The target is an SCP2 domain-containing protein.

Target sequence: MATIEECRAALEKLSDNMQHAEGDVRTAAALDRSVSCHITDLDVTFAGRLQGGRIHVHDTIQGPPSEKAQIRLAMTGDDLVALVGGELHFAKAWGSGRVKLHAGVRDLLVLRKLL

Starting nanobody sequence: QVQLVESGGGLVQPGGSLRLSCVDSRSTGIILMMNWYRQAPGKERELVAALVRDGRRGYADSVKGRFTISRDNAKNTVYLQMRDLKPEDTAVYYCNLWIASRGGEEPWGQGTQVTVSS

A model of the two together, with the target as the first chain:
């Protein structure tokens, strides 16, 4: 039920939340990666970059991601909104298959601290 | 709350081998990652090896080619096979799991001492 605009707003909020994450801000600031988030029920991909502890969305693409980002997420729009709103825990969502995440092994340990 | 139990450490000569074990007898969640860390005196705990749920493995450069992380699902056991051990590998080794049902940080066990000395 989430719209494209609600998903875009959720990604901005996620970026803001990552800026306020406790702990290792220097580790998060060092991470510089291409990212994509495929919104599976809308079949839209937000493509961008995680840099300096922020997510910068550069493109909105119809369909699945056209290039392999270094960090790749896939979920429904409602699940994205729920994650950002704190109603859905990332580790649970990834473990259950509601959220798909592909990232390098060391990047996963950094993302564990941010999410 | 179940604490992970590490075992298999000991005193070994340079060039030797050890196999560390980590038993998780009470996990009720999905394991996303299984990790081995080590901590030498006066140093920070460092990642040694990781096994992601999707089967990918990662290793610290200092141990790549000498250490292998693995899992035996039937025994709920995570292993670290260490070969060609060097004095620099001397440390307390810890197992750590990222479990989906818990969120946040996972508990640490007491660890198992590995000492490589002639």
């Amino acid at each position: 039920m989430a719209t494209i605009e609600e998903c875009r707003a959720a990604l901005e909020k996620l970026s803001d939340n990552m800026q306020h994450a406790e702990g290792d801000v220097r580790t998060a600031a060092a991470l510089d990666r291409s990212v994509s988030c495929h919104i599976t029920d809308l079949d839209v991909t937000f493509a961008g970059r995680l840099q300096g502890g922020r997510i910068h969305v550069h493109d909105t693409i119809q369909g699945p991601p056209s290039e392999k980002a270094q960090i790749r997420l896939a979920m429904t729009g409602d699940d994205l909104v729920a994650l950002v709103g704190g109603e859905l825990h990332f580790a649970k969502a990834w473990g259950s298959g509601r959220v798909k995440l592909h990232a390098g092994v060391r990047d996963l340990l950094v993302l564990r601290k941010l999410l | 709350q179940v604490q992970l139990v590490e075992s298999g450490g000991g005193l070994v000569q340079p060039g030797g081998s050890l196999r560390l074990s980590c038993v998780d007898s009470r996990s009720t969640g999905i394991i996303l990652m299984m990790n081995w860390y080590r901590q030498a005196p006066g140093k920070e705990r460092e990642l040694v090896a990781a096994l992601v749920r999707d089967g990918r493995r990662g290793y610290a450069d200092s141990v790549k080619g000498r250490f292998t992380i693995s899992r035996d699902n039937a025994k709920n056991t995570v292993y670290l096979q260490m070969r060609d051990l060097k004095p620099e590998d001397t440390a307390v080794y810890y197992c750590n799991l990222w479990i989906a049902s818990r969120g946040g940080e996972e508990p640490w066990g007491q660890g198992t001492q590995v000492t490589v000395s002639s």

All structures and binding effects described here are computed, not measured.

## Design 1: A100M/G104S

For the A100M/G104S variant, predicted affinity falls relative to the starting nanobody, which remains the baseline. In CDR3, Ala100 only grazes target Ala91, Lys92 and Gly95, whereas Met100 packs against the latter two. Binder position 104 stays marginal to target Arg112. These contacts do not explain the decline.

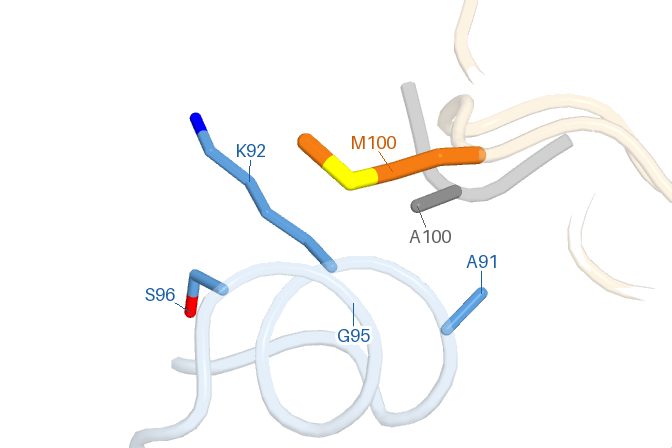
A100M beside target Ala91, Lys92, Gly95 and Ser96, with the old side chain gray, the new one orange and target residues blue. Dashes in these pictures mark polar contacts in a single prediction; a bond that most other predictions lack is treated as absent in the text.

## Design 2: L32I/Y59Q

The L32I/Y59Q variant is predicted to bind more weakly than the baseline. In CDR1, Ile32 retains leucine's contacts with target Ala91 and Trp94, while in CDR2, Gln59 loses tyrosine's light touch on target Arg106. Binder Ala100 gains packing against target Ala91. Either mutation could be responsible.

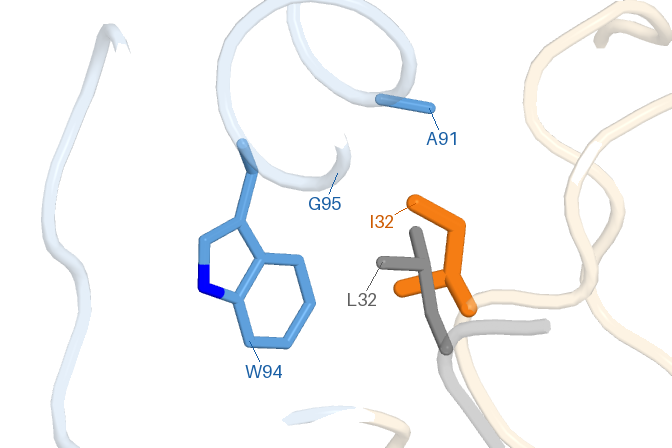
L32I beside target Ala91, Trp94 and Gly95.

## Design 3: A100W

The computed effect of A100W on binding is unfavorable. Unlike the peripheral alanine, Trp100 rests against target His89 and Ala91, and binder Arg53 gains a hydrogen bond to the target Gly95 backbone. However, binder Trp98 loses its packing against Ala91, suggesting that added bulk disturbs an existing contact.

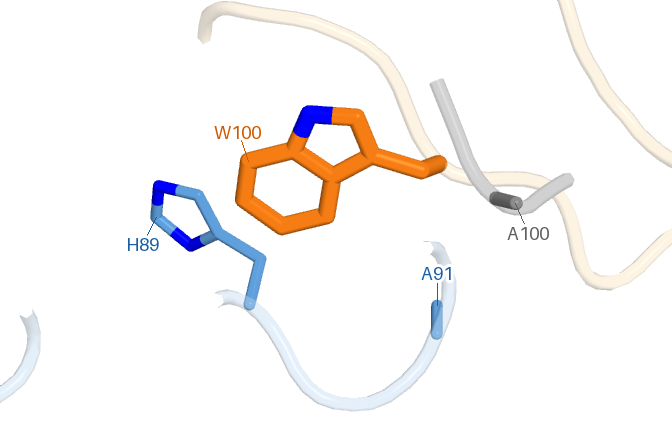
A100W near target His89 and Ala91, with the old binder overlaid on the new pose.

## Design 4: M33L/R57T/R102E

Once M33L/R57T/R102E is introduced, the nanobody becomes a tighter binder in the model, and this variant becomes the baseline. In CDR3, Arg102 has no stable contact, whereas Glu102 meets target His89 and forms a salt bridge with target Lys92. In CDR1, Leu33 keeps methionine's contacts with target Leu108 and Leu109 but not Val105, which CDR2 position 57 still only brushes. Charge complementarity plausibly helps, although no mutation is tested separately.

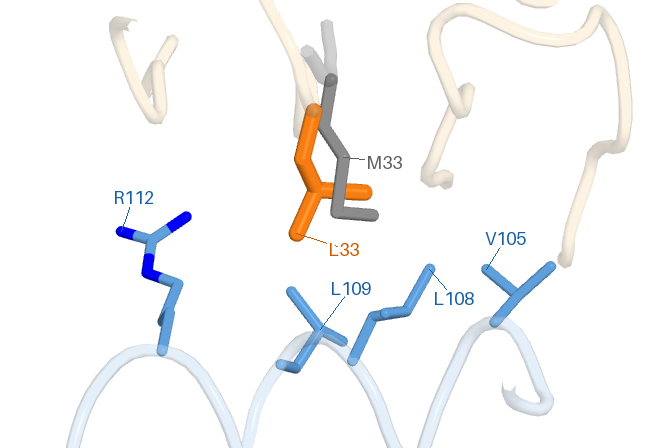
M33L beside target Val105, Leu108, Leu109 and Arg112.

## Design 5: G29L/R53W

With G29L/R53W, predicted affinity rises, and both mutations join the baseline. In CDR2, Trp53 trades arginine's hydrogen bond to the target Gly95 backbone for packing against target Trp94 and Gly95. Binder Glu106 also gains packing against target Lys113, while CDR1 position 29 makes no lasting contact before or after. Glycine leaves room on a helix for a broad ring, which may contribute to the pair's advantage.

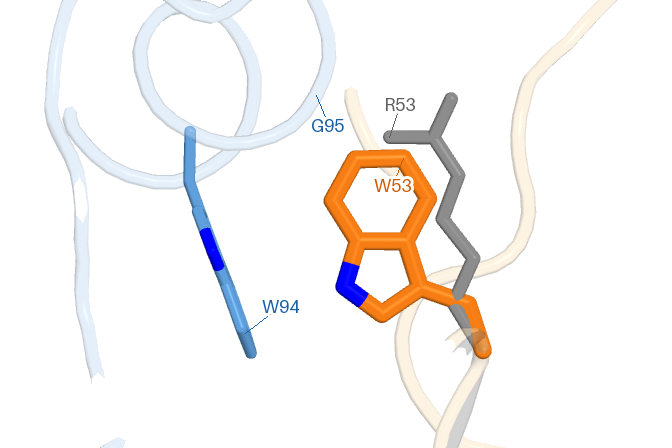
R53W beside target Trp94 and Gly95.

## Design 6: E106D

The E106D variant and the baseline are predicted to bind about equally, so Glu106 stays. This CDR3 glutamate packs against target Arg112 and Lys113 and forms salt bridges with both. The shorter aspartate keeps only the Lys113 bridge, suggesting that the other contacts are dispensable in this background.

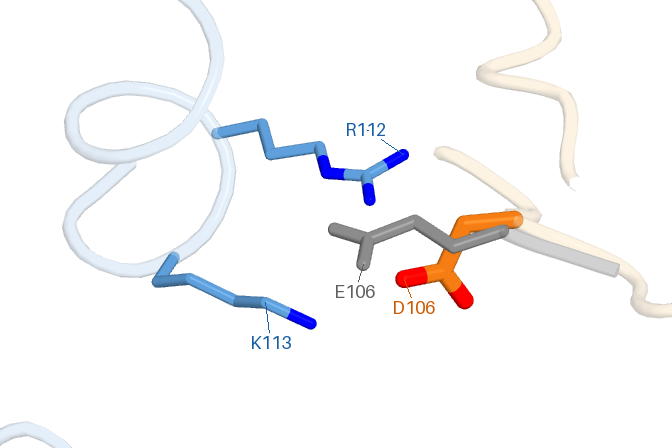
E106D beside target Arg112 and Lys113.

## Design 7: I99T

The modelled effect of I99T on binding is strongly unfavorable. Both CDR3 side chains merely skim target Ala91. Elsewhere, binder Leu97 gains a backbone hydrogen bond to target Arg112, but binder Glu106 loses its packing and salt bridge there, and binder Trp53 leaves target Gly95. The polar threonine may act indirectly, by changing the loop's shape.

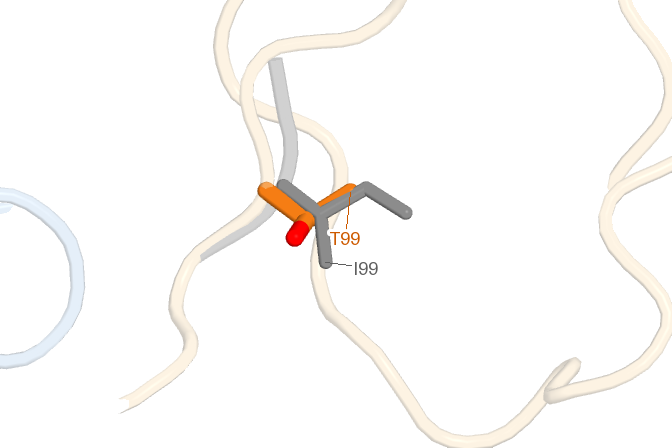
I99T, with no target residue near enough to be drawn.

## Design 8: I30Y

Once I30Y is introduced, predicted binding becomes much weaker. In CDR1, Ile30 lightly touches target Gly95, while Tyr30 has no stable partner. Binder Tyr37 gains a hydrogen bond to target Arg112, but binder Trp53 and Glu106 lose packing against target Gly95 and Lys113, respectively. The larger ring may unsettle its neighbors.

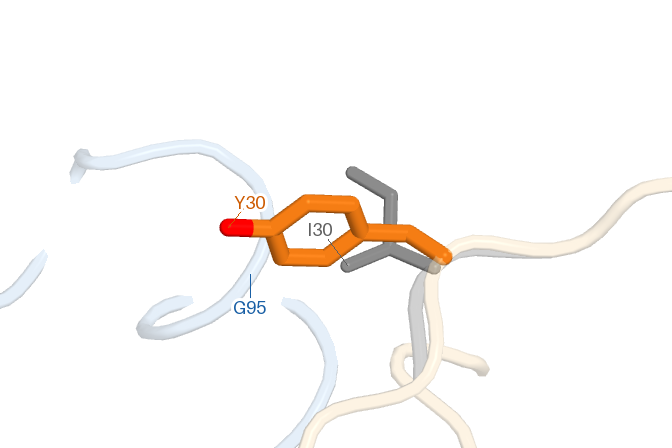
I30Y near target Gly95.

## Design 9: N35R/T57Y

For N35R/T57Y, predicted affinity falls below the baseline. In CDR1, Asn35 grazes target Leu109 and Arg112; Arg35 packs against the leucine but brings a positive charge near Arg112, a likely source of repulsion. Binder Leu33 and Leu47 lose packing against target Leu108 and Leu109, respectively, and binder Asn96 loses its hydrogen bond to Arg112. Binder position 57 remains marginal to target Val105.

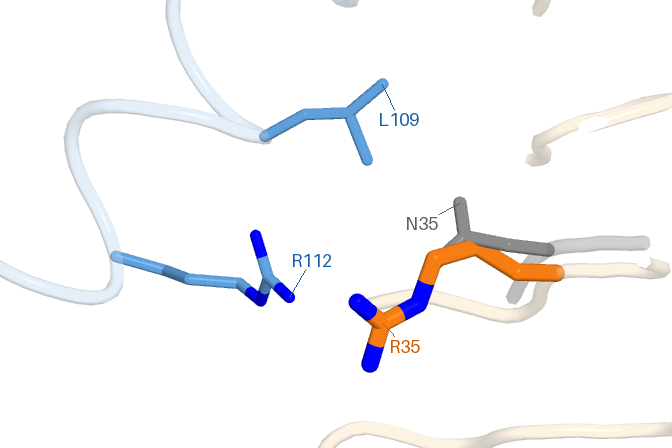
N35R beside target Leu109 and Arg112.

## Design 10: L32N

The L32N variant is predicted to bind far more weakly than the baseline. Binder Asn32 still meets target Trp94 but replaces leucine's packing against target Ala91 with a hydrogen bond to its backbone. That bond apparently cannot compensate for lost hydrophobic coverage of this nonpolar patch.

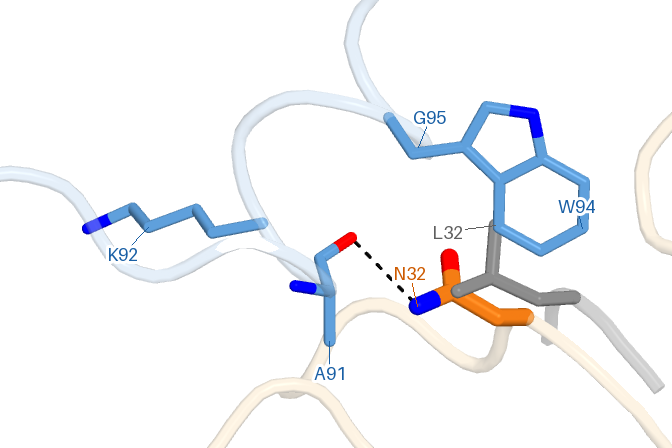
L32N beside target Ala91, Lys92, Trp94 and Gly95.

## Design 11: N35G/R56A

The computed effect of N35G/R56A on binding is strongly unfavorable. In the baseline, binder Asn35 skims target Leu109 and Arg112, and CDR2 Arg56 hydrogen-bonds to the target Ala103 backbone. The variant cannot be placed reliably, so its contacts are unknown. Losing that bond or adding glycine's flexibility could each matter.

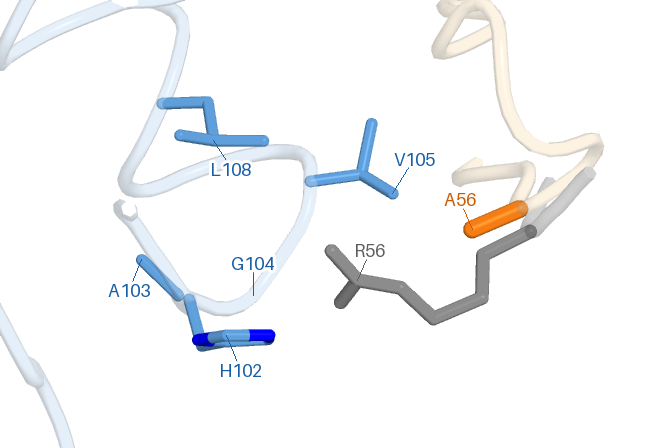
R56A near target His102, Ala103, Gly104, Val105 and Leu108.

## Design 12: I99L

With I99L, the nanobody becomes a tighter binder in the model, and the mutation enters the baseline. Like isoleucine, Leu99 hardly reaches target Ala91, but binder Leu97 gains a backbone hydrogen bond to target Arg112. That bond also appears with I99T, so it is not a sufficient explanation. Leucine may support a loop shape that adds it without sacrificing other contacts.

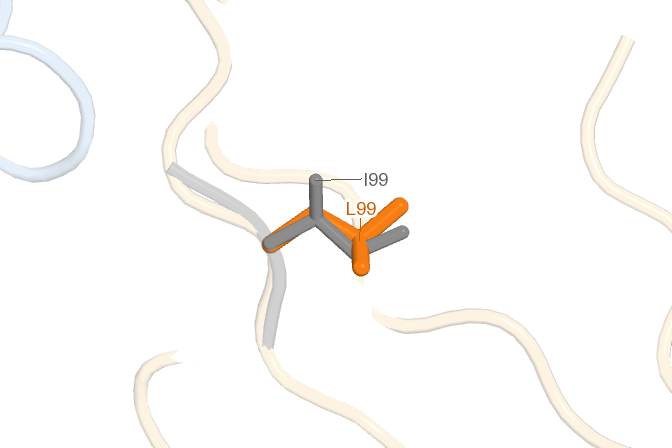
I99L, with no target residue close enough to show.

## Design 13: L32I/L33D/E102M

For L32I/L33D/E102M, predicted affinity falls sharply. No reliable pose emerges, so only the old contacts offer clues. Binder Asp33 puts a charge where leucine covered target Leu108 and Leu109, Met102 cannot form the salt bridge to target Lys92, and Ile32 reshapes the side chain facing target Ala91 and Trp94. Any of these could contribute.

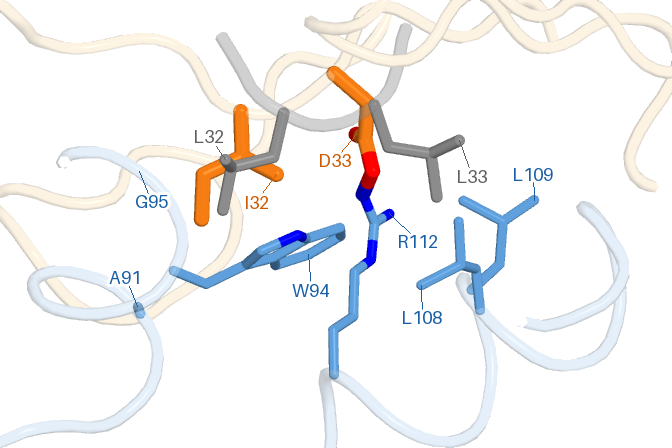
L32I/L33D near target Ala91, Trp94, Gly95, Leu108, Leu109 and Arg112.

## Design 14: L32N/L33F

The L32N/L33F variant is expected to bind far more weakly than the baseline. It replaces the leucines covering target Ala91, Trp94, Leu108 and Leu109, and its placement is uncertain. L32N alone carries a large predicted penalty, so this result says little about phenylalanine at binder position 33.

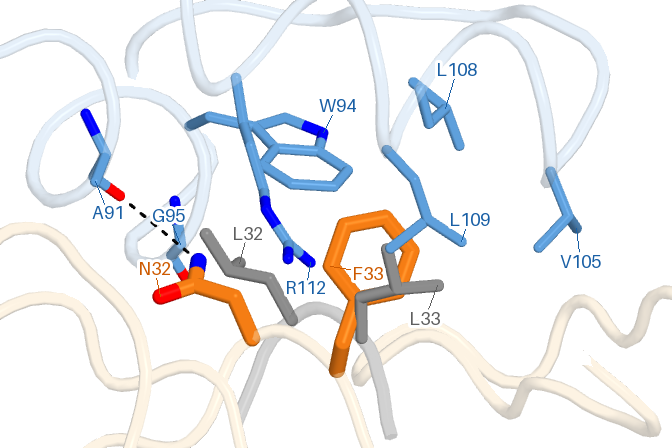
L32N/L33F near target Ala91, Trp94, Val105, Leu108 and Leu109.

## Design 15: E102R/E106D

The predicted effect of E102R/E106D on binding is strongly unfavorable. Binder Arg102 loses glutamate's contacts with target His89 and Lys92, and Asp106 keeps only a salt bridge to target Arg112. Binder Ile30 and Trp53 both lose packing against target Gly95. Since E106D is roughly neutral on an earlier baseline, charge reversal near Lys92 is the likelier cause, though it is not isolated.

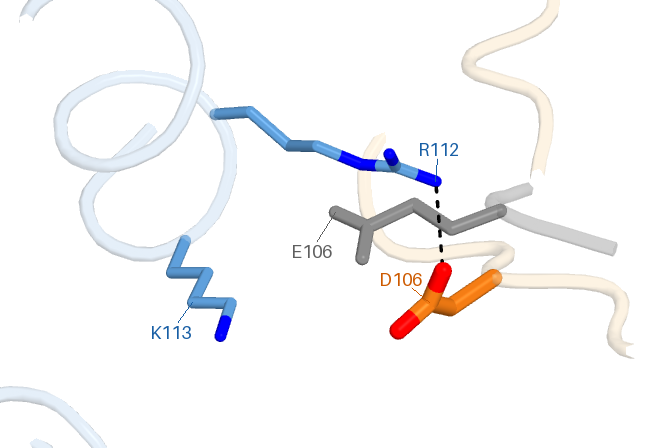
E106D near target Arg112 and Lys113.

## Design 16: L32V/T57V

Once L32V/T57V is introduced, modelled binding becomes much weaker. Binder Val32 keeps target Trp94 but loses Ala91, and Val57, like threonine, only brushes target Val105. Binder Val52 gains contact with Trp94, while binder Leu97 loses its bond to target Arg112. Valine at position 32 may be too short to span the patch.

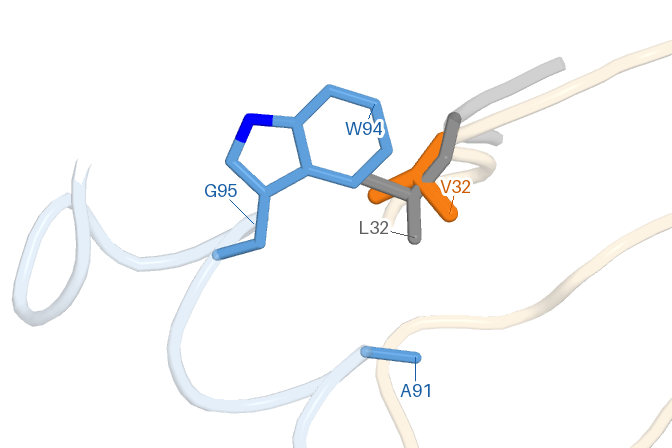
L32V beside target Ala91, Trp94 and Gly95.

## Design 17: L97W/A100S/E106D

For L97W/A100S/E106D, predicted affinity drops steeply. In CDR3, Trp97 preserves the backbone bond to target Arg112, and Ser100 adds a backbone-to-backbone hydrogen bond with target Lys92. However, binder Asp106 loses glutamate's salt bridges, and binder Trp53 leaves target Gly95. These losses may outweigh the new bond, but cannot be assigned to one mutation.

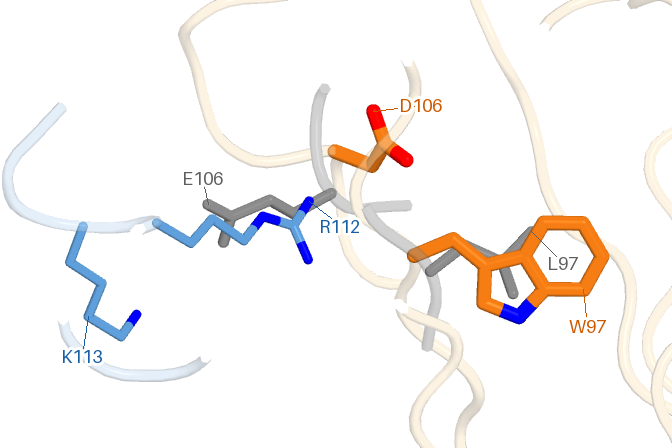
L97W/E106D beside target Arg112 and Lys113.

## Design 18: W53Y/L99F

The W53Y/L99F variant is predicted to bind far more weakly than the baseline. Binder Tyr53 loses tryptophan's hold on target Trp94 and Gly95, while Phe99 stays marginal to target Ala91. Binder Ile30, Leu33 and Leu97 also lose contacts with target Gly95, Leu108 and Arg112, respectively. Either the smaller ring at position 53 or extra bulk at 99 could shift the interface.

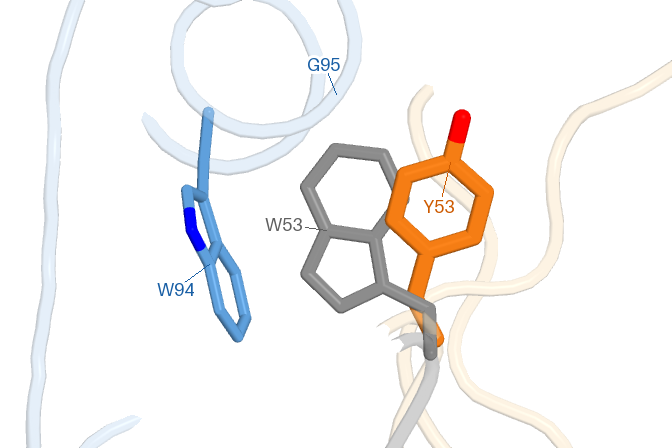
W53Y near target Trp94 and Gly95.

## Design 19: L32G/L33S/W53F

The computed effect of L32G/L33S/W53F on binding is strongly unfavorable. The mutations remove the leucines facing target Ala91, Trp94, Leu108 and Leu109 and shrink the ring over target Gly95. Lost hydrophobic surface is a plausible cause, but there is no dependable pose to confirm it.

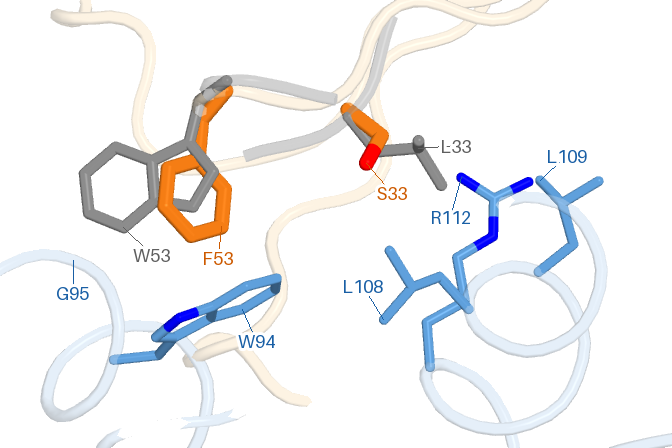
L33S/W53F overlaid on the earlier design's pose, near target Trp94, Gly95, Leu108, Leu109 and Arg112.

## Final design and target preferences

The best design overall is design 12, which carries G29L/M33L/R53W/R57T/I99L/R102E. It is predicted to bind far better than the starting nanobody, with a confidently modelled interface.

Final sequence: QVQLVESGGGLVQPGGSLRLSCVDSRSTLIILLMNWYRQAPGKERELVAALVWDGRTGYADSVKGRFTISRDNAKNTVYLQMRDLKPEDTAVYYCNLWLASEGGEEPWGQGTQVTVSS

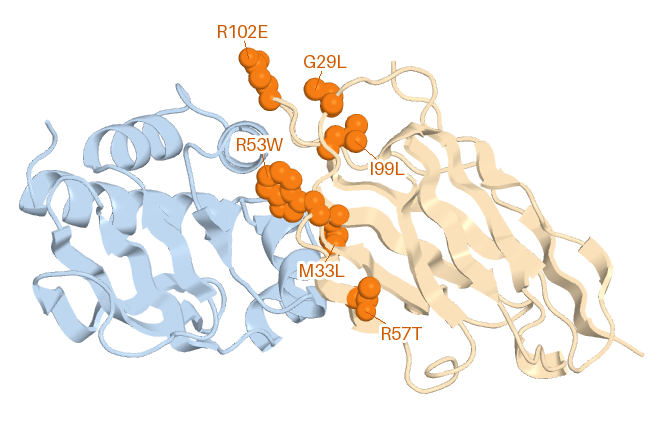
The final complex, with the target pale blue, the binder pale orange and side chains that differ from the start as orange spheres.

The predictions favor hydrophobic coverage of two helical stretches of the target. On the first, binder Leu32 and Trp98 cover target Ala91 and Trp94, with binder Ile30 and Trp53 over Gly95. On the second, binder Leu33, Leu47 and Val52 together cover target Val105, Leu108 and Leu109.

Around this core, they favor acidic side chains facing basic ones: binder Glu102 at target Lys92, and binder Glu106 at target Arg112 and Lys113. The favored design also holds hydrogen bonds from binder Arg56 to target Ala103, binder Tyr59 to target Arg106, and binder Asn96 and Leu97 to target Arg112. Leucine is preferred at binder position 99, probably for loop support.

The predictions disfavor asparagine at binder position 32, threonine at 99, tyrosine at 30 and tryptophan at 100. With less certainty, because the evidence comes from combined mutations, they argue against positive charge at binder positions 35 and 102, polar residues at 33, and smaller side chains at 32, 53 and 56. A new contact tends to accompany better predicted binding only when the existing interface largely survives.